# A nanobody against the helical face of a UPF0147 protein

The starting design was a 126-residue nanobody modelled against helices of UPF0147 protein GXO28_07170, from Methanopyri.

Target sequence: MTDYSQIFEQCRQLLDERIIQDDQIPRNVRRAAKKAIEILEDEGQSPGVRASTAISTLEEVVNDQNTPEYARPVLLQVIAALEQVRDEV

Starting nanobody: QVQLVESGGGLVQAGGSLRLSCAASGRTSRLLAMGWFRQAQGKEREFVATILWYLNITYYTNSVKGRFTISRDDATNTVYLQMNSLKPEDTAIYYCAAAEDLGGYRLYDLDAYGYWGQGTQVTVSS

Backbone model:
Amino acid sequence: MTDYSQIFEQCRQLLDERIIQDDQIPRNVRRAAKKAIEILEDEGQSPGVRASTAISTLEEVVNDQNTPEYARPVLLQVIAALEQVRDEV
Amino acid sequence: QVQLVESGGGLVQAGGSLRLSCAASGRTSRLLAMGWFRQAQGKEREFVATILWYLNITYYTNSVKGRFTISRDDATNTVYLQMNSLKPEDTAIYYCAAAEDLGGYRLYDLDAYGYWGQGTQVTVSS
């Protein structure tokens, strides 16, 4: 059984370091990553809702034609980790 | 086009330890996850442990938690399974697996993994 808050923090760090801080990544993708972080940090919602909503936000951009190929594995990995949290709670 | 090669299997007494290695080669830049499954004689292949490559988040089946540790070496594209406090029920062929895309499957599902090694035998005697 995995601590969801640790997973959320690791996802936040990865999104910040690999997506948000990279100004070669289009603004819509960086904005989606920022939104996902805000969703994950909203302690007023259950972990399952936070995970589900963040997944939906990132899915909007993961297949966007302007998303760089090197960003896709990062986004997909965050989605995969959040899917595990969603399904446990 | 990813090739996985396992090593480190063998015979060990109950309570002992083994460390399995799996080296990935080929087009590894898109890998999301690498992990281990095992198959005991007469049984279906079952999930043991997996690690998400970039997040370094680990998942374990319940029967190995606290005894097994999965880890990775990014420089060599290698994952390890440190198996401590081994029990006779851990006897199995251990397979390395890797995924580029989970395809809607869970990390513990066989169908999430598109690349497989040949397997390495682990035998734990009582």
């Amino acid at each position: 059984m995995t601590d969801y808050s640790q997973i959320f923090e690791q996802c936040r760090q990865l999104l910040d370091e690999r997506i948000i801080q990279d100004d070669q990544i289009p603004r819509n993708v960086r904005r989606a990553a920022k939104k996902a972080i805000e969703i994950l940090e909203d302690e007023g919602q259950s972990p399952g809702v936070r995970a589900s909503t963040a997944i939906s936000t990132l899915e909007e951009v993961v297949n966007d034609q302007n998303t760089p190929e090197y960003a896709r594995p990062v986004l997909l990995q965050v989605i995969a980790a959040l899917e595990q949290v969603r399904d446990e709670v | 086009q990813v090739q996985l090669v396992e090593s480190g299997g063998g015979l060990v007494q109950a309570g002992g330890s083994l460390r399995l290695s799996c080296a990935a080669s080929g087009r590894t830049s898109r890998l999301l996850a690498m992990g281990w499954f095992r198959q005991a004689q007469g049984k279906e292949r079952e999930f043991v442990a997996t690690i998400l490559w970039y997040l370094n988040i680990t998942y374990y089946t319940n029967s190995v938690k606290g005894r097994f540790t999965i880890s990775r070496d990014d420089a060599t594209n290698t994952v390890y399974l440190q198996m401590n406090s081994l029990k006779p029920e851990d006897t199995a062929i251990y397979y390395c697996a890797a995924a580029e895309d989970l395809g809607g499957y869970r990390l513990y599902d066989l169908d999430a993994y598109g690349y497989w090694g040949q397997g390495t035998q682990v035998t734990v005697s009582s």

Numbering runs sequentially along each chain, not by an antibody scheme. Target Gln77 sat at the centre, hydrogen-bonded to the backbones of CDR1 and CDR2. CDR2 laid hydrophobic side chains against target Ile7, Gln10, Cys11 and Leu14, while CDR3 reached target Ala80, Gln84 and Asp87. All structures and outcomes here are computed predictions, unverified by experiment.

Swapped residues always belong to the binder, and their contact partners to the target. Each candidate was built on, and compared with, the best design so far.

## The loops around target Gln77

The first candidate swapped Leu32 to Phe, Leu52 to Gly and Tyr54 to Val. All three had touched target Gln77, with Leu32 also against Leu76, Leu52 against Ala81, and Tyr54 against Leu14 and Pro73. The model suggested far lower affinity. It could not place the binder reliably, perhaps because adding bulk in one spot and removing it in two spoiled the fit.

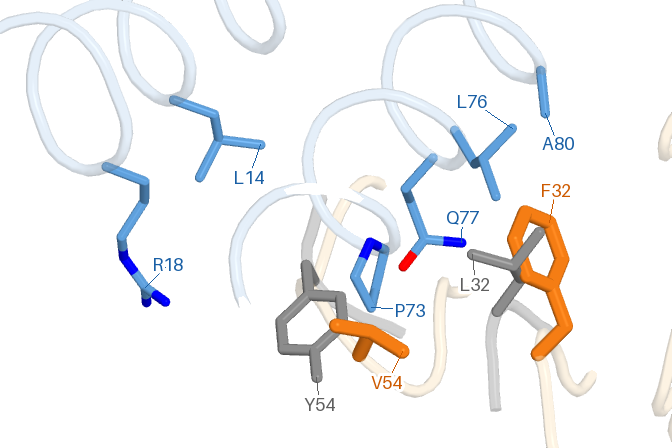
Leu32 to Phe and Tyr54 to Val, with old side chains gray, new ones orange, and target residues including Leu14, Leu76 and Gln77 blue. Each close-up shows one of several predicted models, with close polar atoms joined by dashes; only those that persist from model to model count as bonds in the text.

Leu55 to Ser changed a residue nestled among target Gln10, Cys11, Leu14 and Gln77. This was likely a much poorer binder. No dependable pose emerged, suggesting that a small polar side chain could not replace leucine's hydrophobic packing.

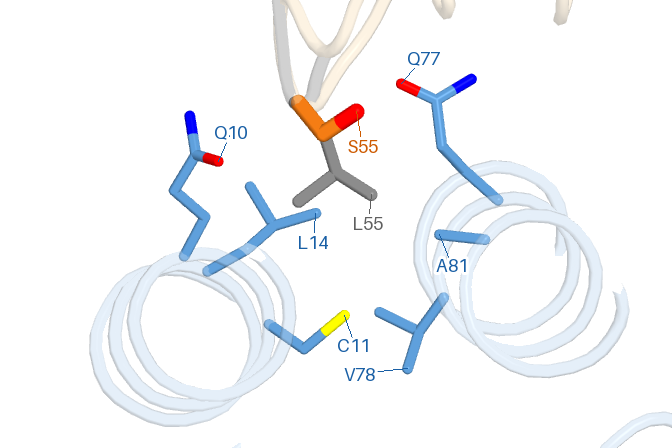
Leu55 to Ser, overlaid on the earlier pose, with target Gln10, Cys11, Leu14 and Gln77.

Next came Leu52 to Val, Tyr54 to Ile and Arg106 to His, altering two neighbours of target Gln77 and a salt bridge to Asp87. The predicted interaction was greatly weakened. The binder had no convincing placement, so crowding by beta-branched side chains and loss of charge are only possible explanations.

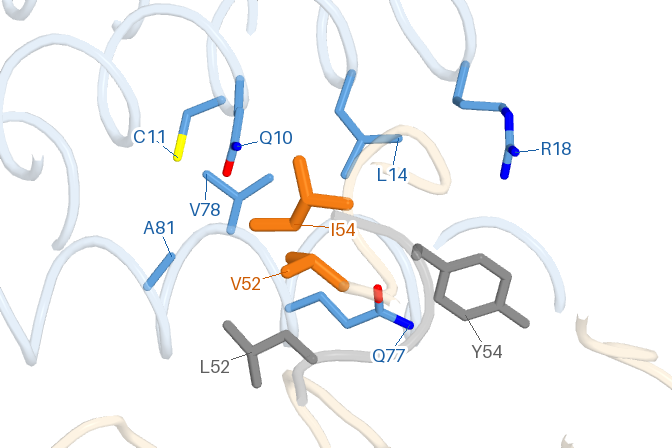
Tyr54 to Ile and Leu52 to Val, with target Leu14, Gln77 and Ala81.

## The patch from target Glu69 to Val74

Arg30 to Asn replaced a residue that formed a salt bridge with target Glu69 but lay near the positive Arg72. The modelled hold was about unchanged, and the swap was not kept. Asn30 only grazed Pro73, so the lost attraction and relieved repulsion may have cancelled.

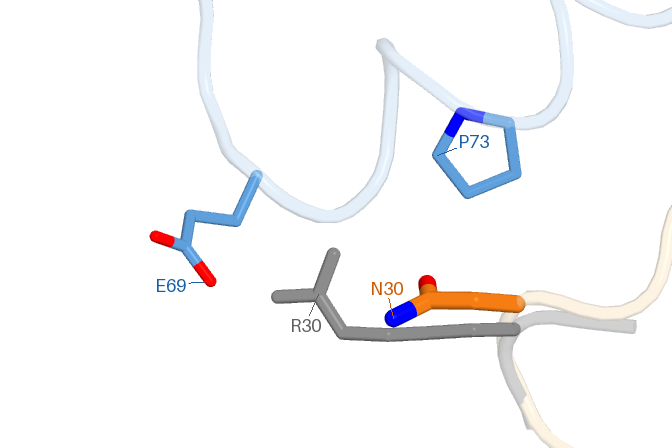
Arg30 to Asn, with target Glu69 and Pro73.

Tyr54 to Leu replaced the ring lying against target Leu14, Pro73 and Gln77. The model suggested higher affinity, and this became the best design so far. Leu54 met Val74 and Gln77 and kept its backbone hydrogen bond to Gln77. A smaller aliphatic side chain probably suited this largely nonpolar patch better.

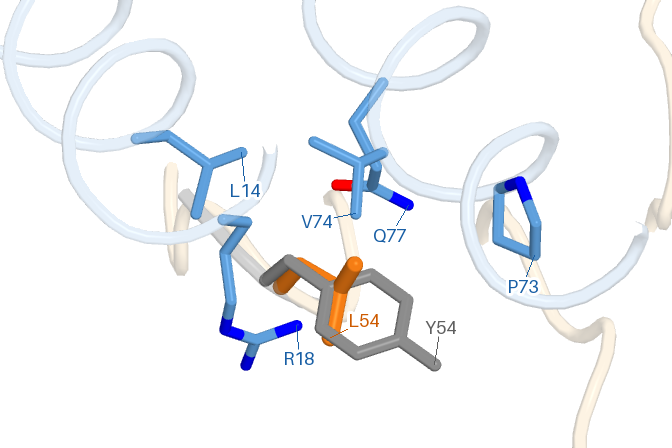
Tyr54 to Leu, with target Leu14, Pro73, Val74 and Gln77.

Another candidate combined Arg30 to Gly, Leu31 to Phe, Leu32 to Pro and Leu55 to Phe. Arg30 had paired with target Glu69, Leu31 had brushed Gln77, and the other two had backbone hydrogen bonds to Gln77. It was likely a far poorer binder, with no reliable pose. Proline may have disturbed the backbone bonding, or phenylalanine overfilled the Leu55 site.

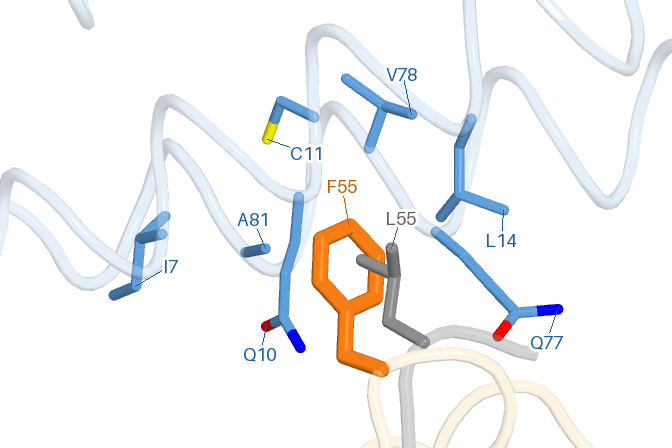
Leu55 to Phe, with target Gln10, Cys11, Leu14 and Gln77.

Ser29 to Phe came with Asp111 to Glu. Ser29 had skimmed target Pro73, and Asp111 had no steady partner. The predicted interaction was strengthened, and both swaps were carried forward. Phe29 rested against Glu69 while Glu111 remained unengaged, making added CDR1 surface a plausible, though not isolated, cause.

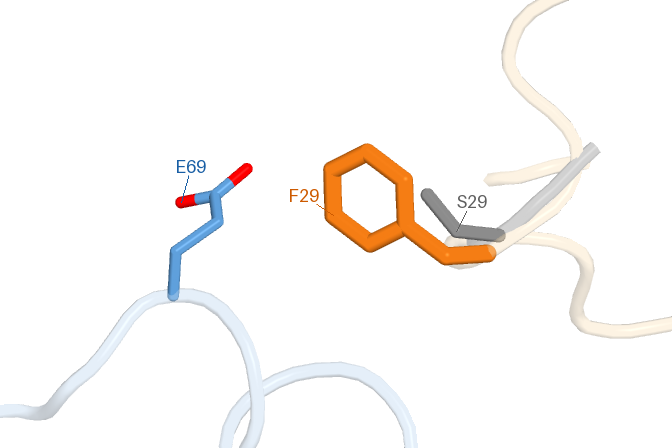
Ser29 to Phe, with target Glu69.

Leu31 to Asp and Leu54 to Val changed two residues whose backbones now bonded to target Gln77, with Leu54 also covering Pro73 and Val74. The computed hold was much weaker. Val54 kept only Gln77, and binder residues 31 and 53 lost their hydrogen bonds to it. Valine may have been too short, or aspartate costly to shield from water.

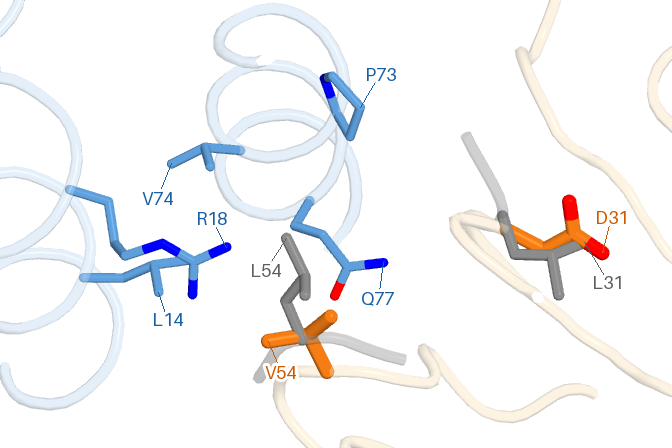
Leu54 to Val and Leu31 to Asp, with target Pro73, Val74 and Gln77.

## CDR3 and the site beside target Cys11

Gly114 to Asp altered a CDR3 position with no lasting target contact. The model suggested lower affinity. Asp114 found no partner either, so the contacts did not explain the result.

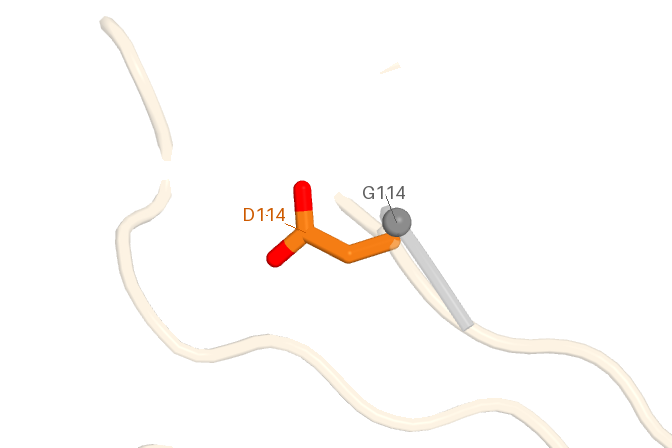
Gly114 to Asp, with no target residue near enough to draw.

Leu55 to Lys was combined with Glu100 to Arg, Asp101 to Asn and Leu102 to Val. Leu55 had sat beside target Cys11, Glu100 had grazed Leu76, Asp101 had been free, and Leu102 had covered Ala80. This was likely a much poorer binder. Its position was uncertain, but burying lysine's charge is one plausible cause.

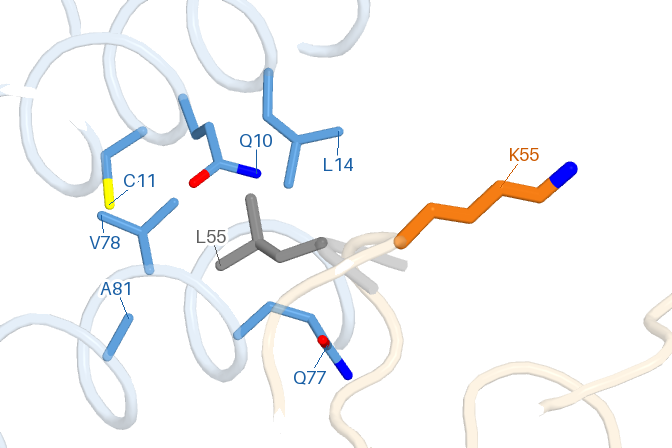
Leu55 to Lys, overlaid on the earlier pose, with target Cys11, Leu14 and Gln77.

Leu55 to Gln changed the same site, alongside Arg106 to Lys, where arginine now only brushed target Asp87. The predicted interaction was greatly weakened. Lys106 gained a salt bridge to Asp87 and hydrogen bonds to the backbone of Glu83 and Gln84. However, Gln55 lost Gln10, Cys11 and the backbone bond to Gln77, which probably outweighed those gains.

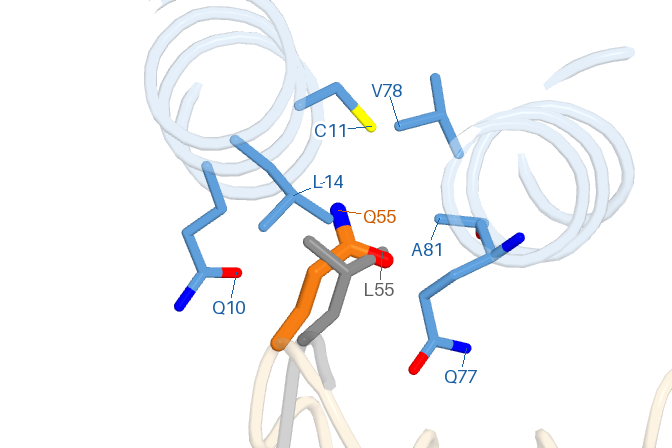
Leu55 to Gln, with target Gln10, Cys11, Leu14 and Gln77.

Arg106 to Lys then appeared with Arg30 to Gly and Ala99 to Asn. Arg106 had skimmed target Asp87, Arg30 had paired with Glu69, and Ala99 had no steady contact. This was likely a better binder, and all three swaps were kept. Lys106 formed a salt bridge with Asp87 despite nearby target Arg86, Gly30 grazed Pro73, and Asn99 stayed unengaged. The new charge pair or a more flexible CDR1 may have helped.

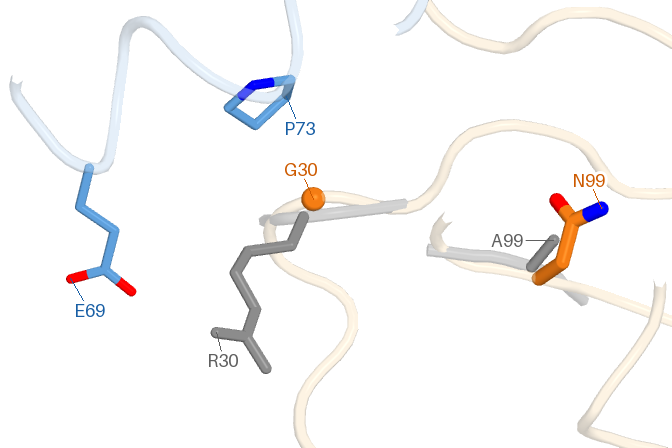
Arg30 to Gly and Ala99 to Asn, with target Glu69 and Pro73.

## The CDR2 core and its rim

The next swaps were Phe29 to Tyr, Leu54 to Met, Asp101 to Ala and Tyr105 to Arg. Phe29 had touched target Glu69, Leu54 had touched Leu14, Val74 and Gln77, and the others had no steady partners. The model suggested higher affinity, and all four were carried forward.

Tyr29 lay against target Tyr70 and Pro73 and hydrogen-bonded to the Tyr70 backbone, while Met54 added Pro73. Ala101 and Arg105 stayed unengaged, and binder Leu31 and Trp53 lost backbone bonds to Gln77. Tyrosine's hydroxyl and methionine's flexible reach could each have contributed.

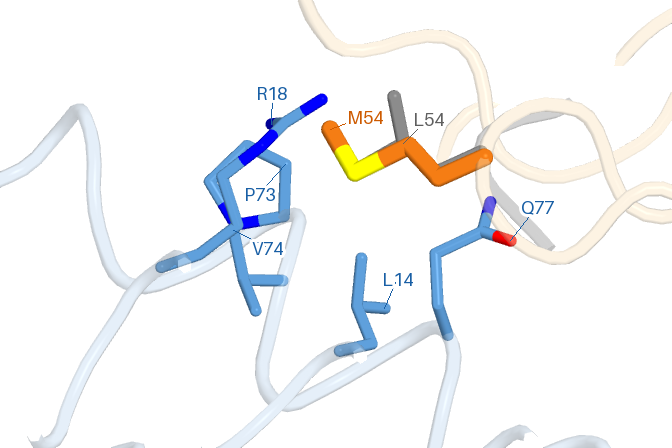
Leu54 to Met, with target Leu14, Pro73, Val74 and Gln77.

Tyr29 to Trp, Leu52 to Tyr, Ile57 to Leu and Leu107 to Arg changed residues touching target Tyr70, Ala81, Ile7 and Gln84, respectively. The modelled hold was far weaker. Tyr52 spread over Gln77, Ala80 and Ala81, Leu57 kept its partners, and Arg107 hydrogen-bonded to Gln84. But Trp29 lost Tyr70, binder Leu55 lost Cys11, and binder Tyr59 lost Gln84, suggesting that extra bulk shifted the core.

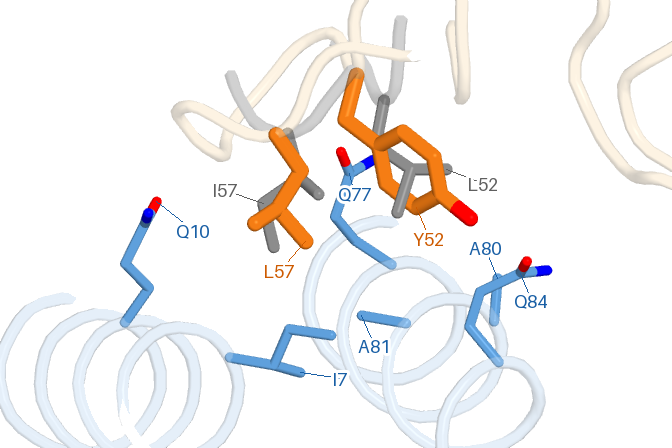
Leu52 to Tyr and Ile57 to Leu, with target Ile7, Gln10, Ala80 and Ala81.

Tyr59 to Phe and Leu107 to Phe altered both residues resting on target Gln84. The predicted interaction was greatly weakened. Both rings still touched Gln84, so the contacts left this unexplained.

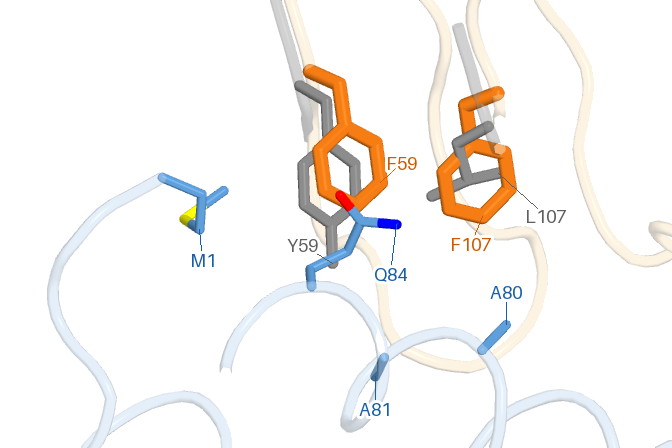
Leu107 to Phe and Tyr59 to Phe, with target Ala80, Ala81 and Gln84.

Met54 to Leu, Leu55 to Met, Asn56 to Gly and Leu102 to Glu came together. The first two had shared target Leu14 and Gln77, Asn56 had brushed Gln10, and Leu102 had covered Ala80. The computed hold was much weaker. Met55 kept its site, but positions 54 and 55 lost their backbone bonds to Gln77. Glu102 paired with Arg72, while binder Lys106 lost Asp87. The new salt bridge apparently could not make up for these losses.

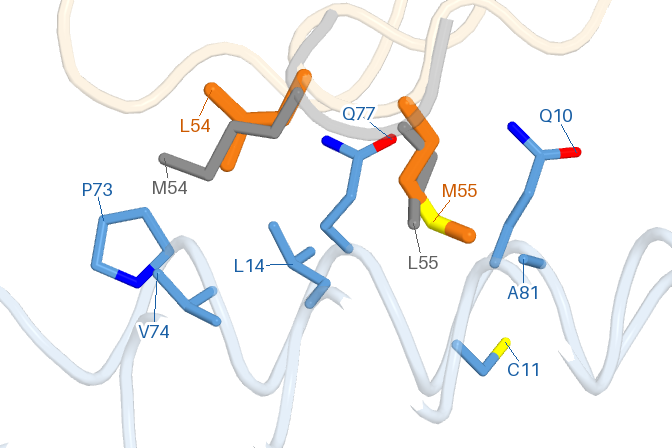
Leu55 to Met and Met54 to Leu, with target Cys11, Leu14, Val74 and Gln77.

Gly30 to Met and Leu55 to Tyr changed a glancing contact with target Pro73 and the residue beside Cys11 and Leu14. The model suggested far lower affinity. It found no trustworthy pose, possibly because tyrosine was too large for that site.

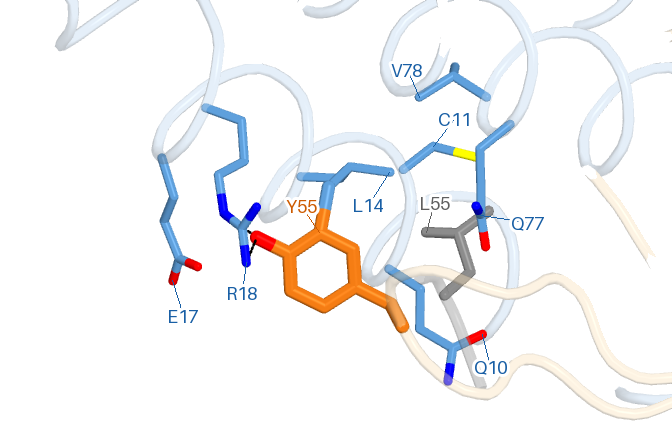
Leu55 to Tyr, with target Gln10, Cys11, Leu14 and Gln77.

## The whole interface

The overall best design, predicted to bind far better than the start, carried Tyr29, Gly30, Met54, Asn99, Ala101, Arg105, Lys106 and Glu111.

Final nanobody: QVQLVESGGGLVQAGGSLRLSCAASGRTYGLLAMGWFRQAQGKEREFVATILWMLNITYYTNSVKGRFTISRDDATNTVYLQMNSLKPEDTAIYYCAANEALGGRKLYDLEAYGYWGQGTQVTVSS

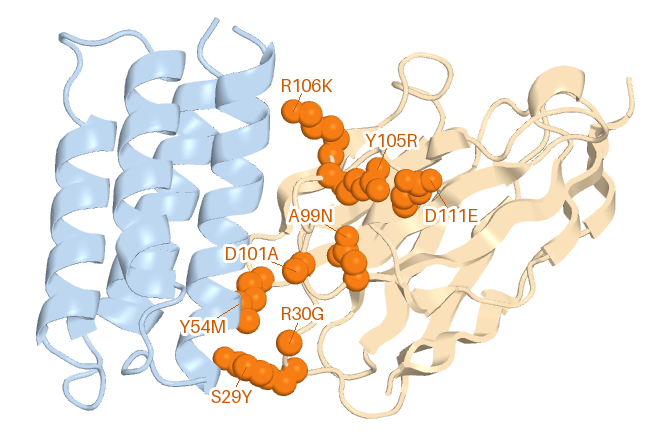
The final complex, with the target pale blue, the binder pale orange, and side chains that differ from the start as orange spheres.

The predictions favor a binder that surrounds target Gln77 with backbone hydrogen bonds from positions 32, 54 and 55, supported by aliphatic side chains. They favor leucine at 55, since every candidate replacing it fared far worse, although only serine was tried alone. At 54 they favor leucine or methionine, reaching target Val74.

Around that core, the preferred design set Tyr29 against target Tyr70 and Pro73, Ile57 against Ile7, Leu52 and Leu102 over Ala81 and Ala80, Tyr59 and Leu107 on Gln84, and a positive Lys106 beside Asp87. The predictions disfavor serine at 55 and aspartate at 114. Less certainly, because the swaps came in groups, they also disfavor other polar or aromatic residues at 55, beta-branched residues at 54, and replacing the leucines at 32, 52, 102 and 107.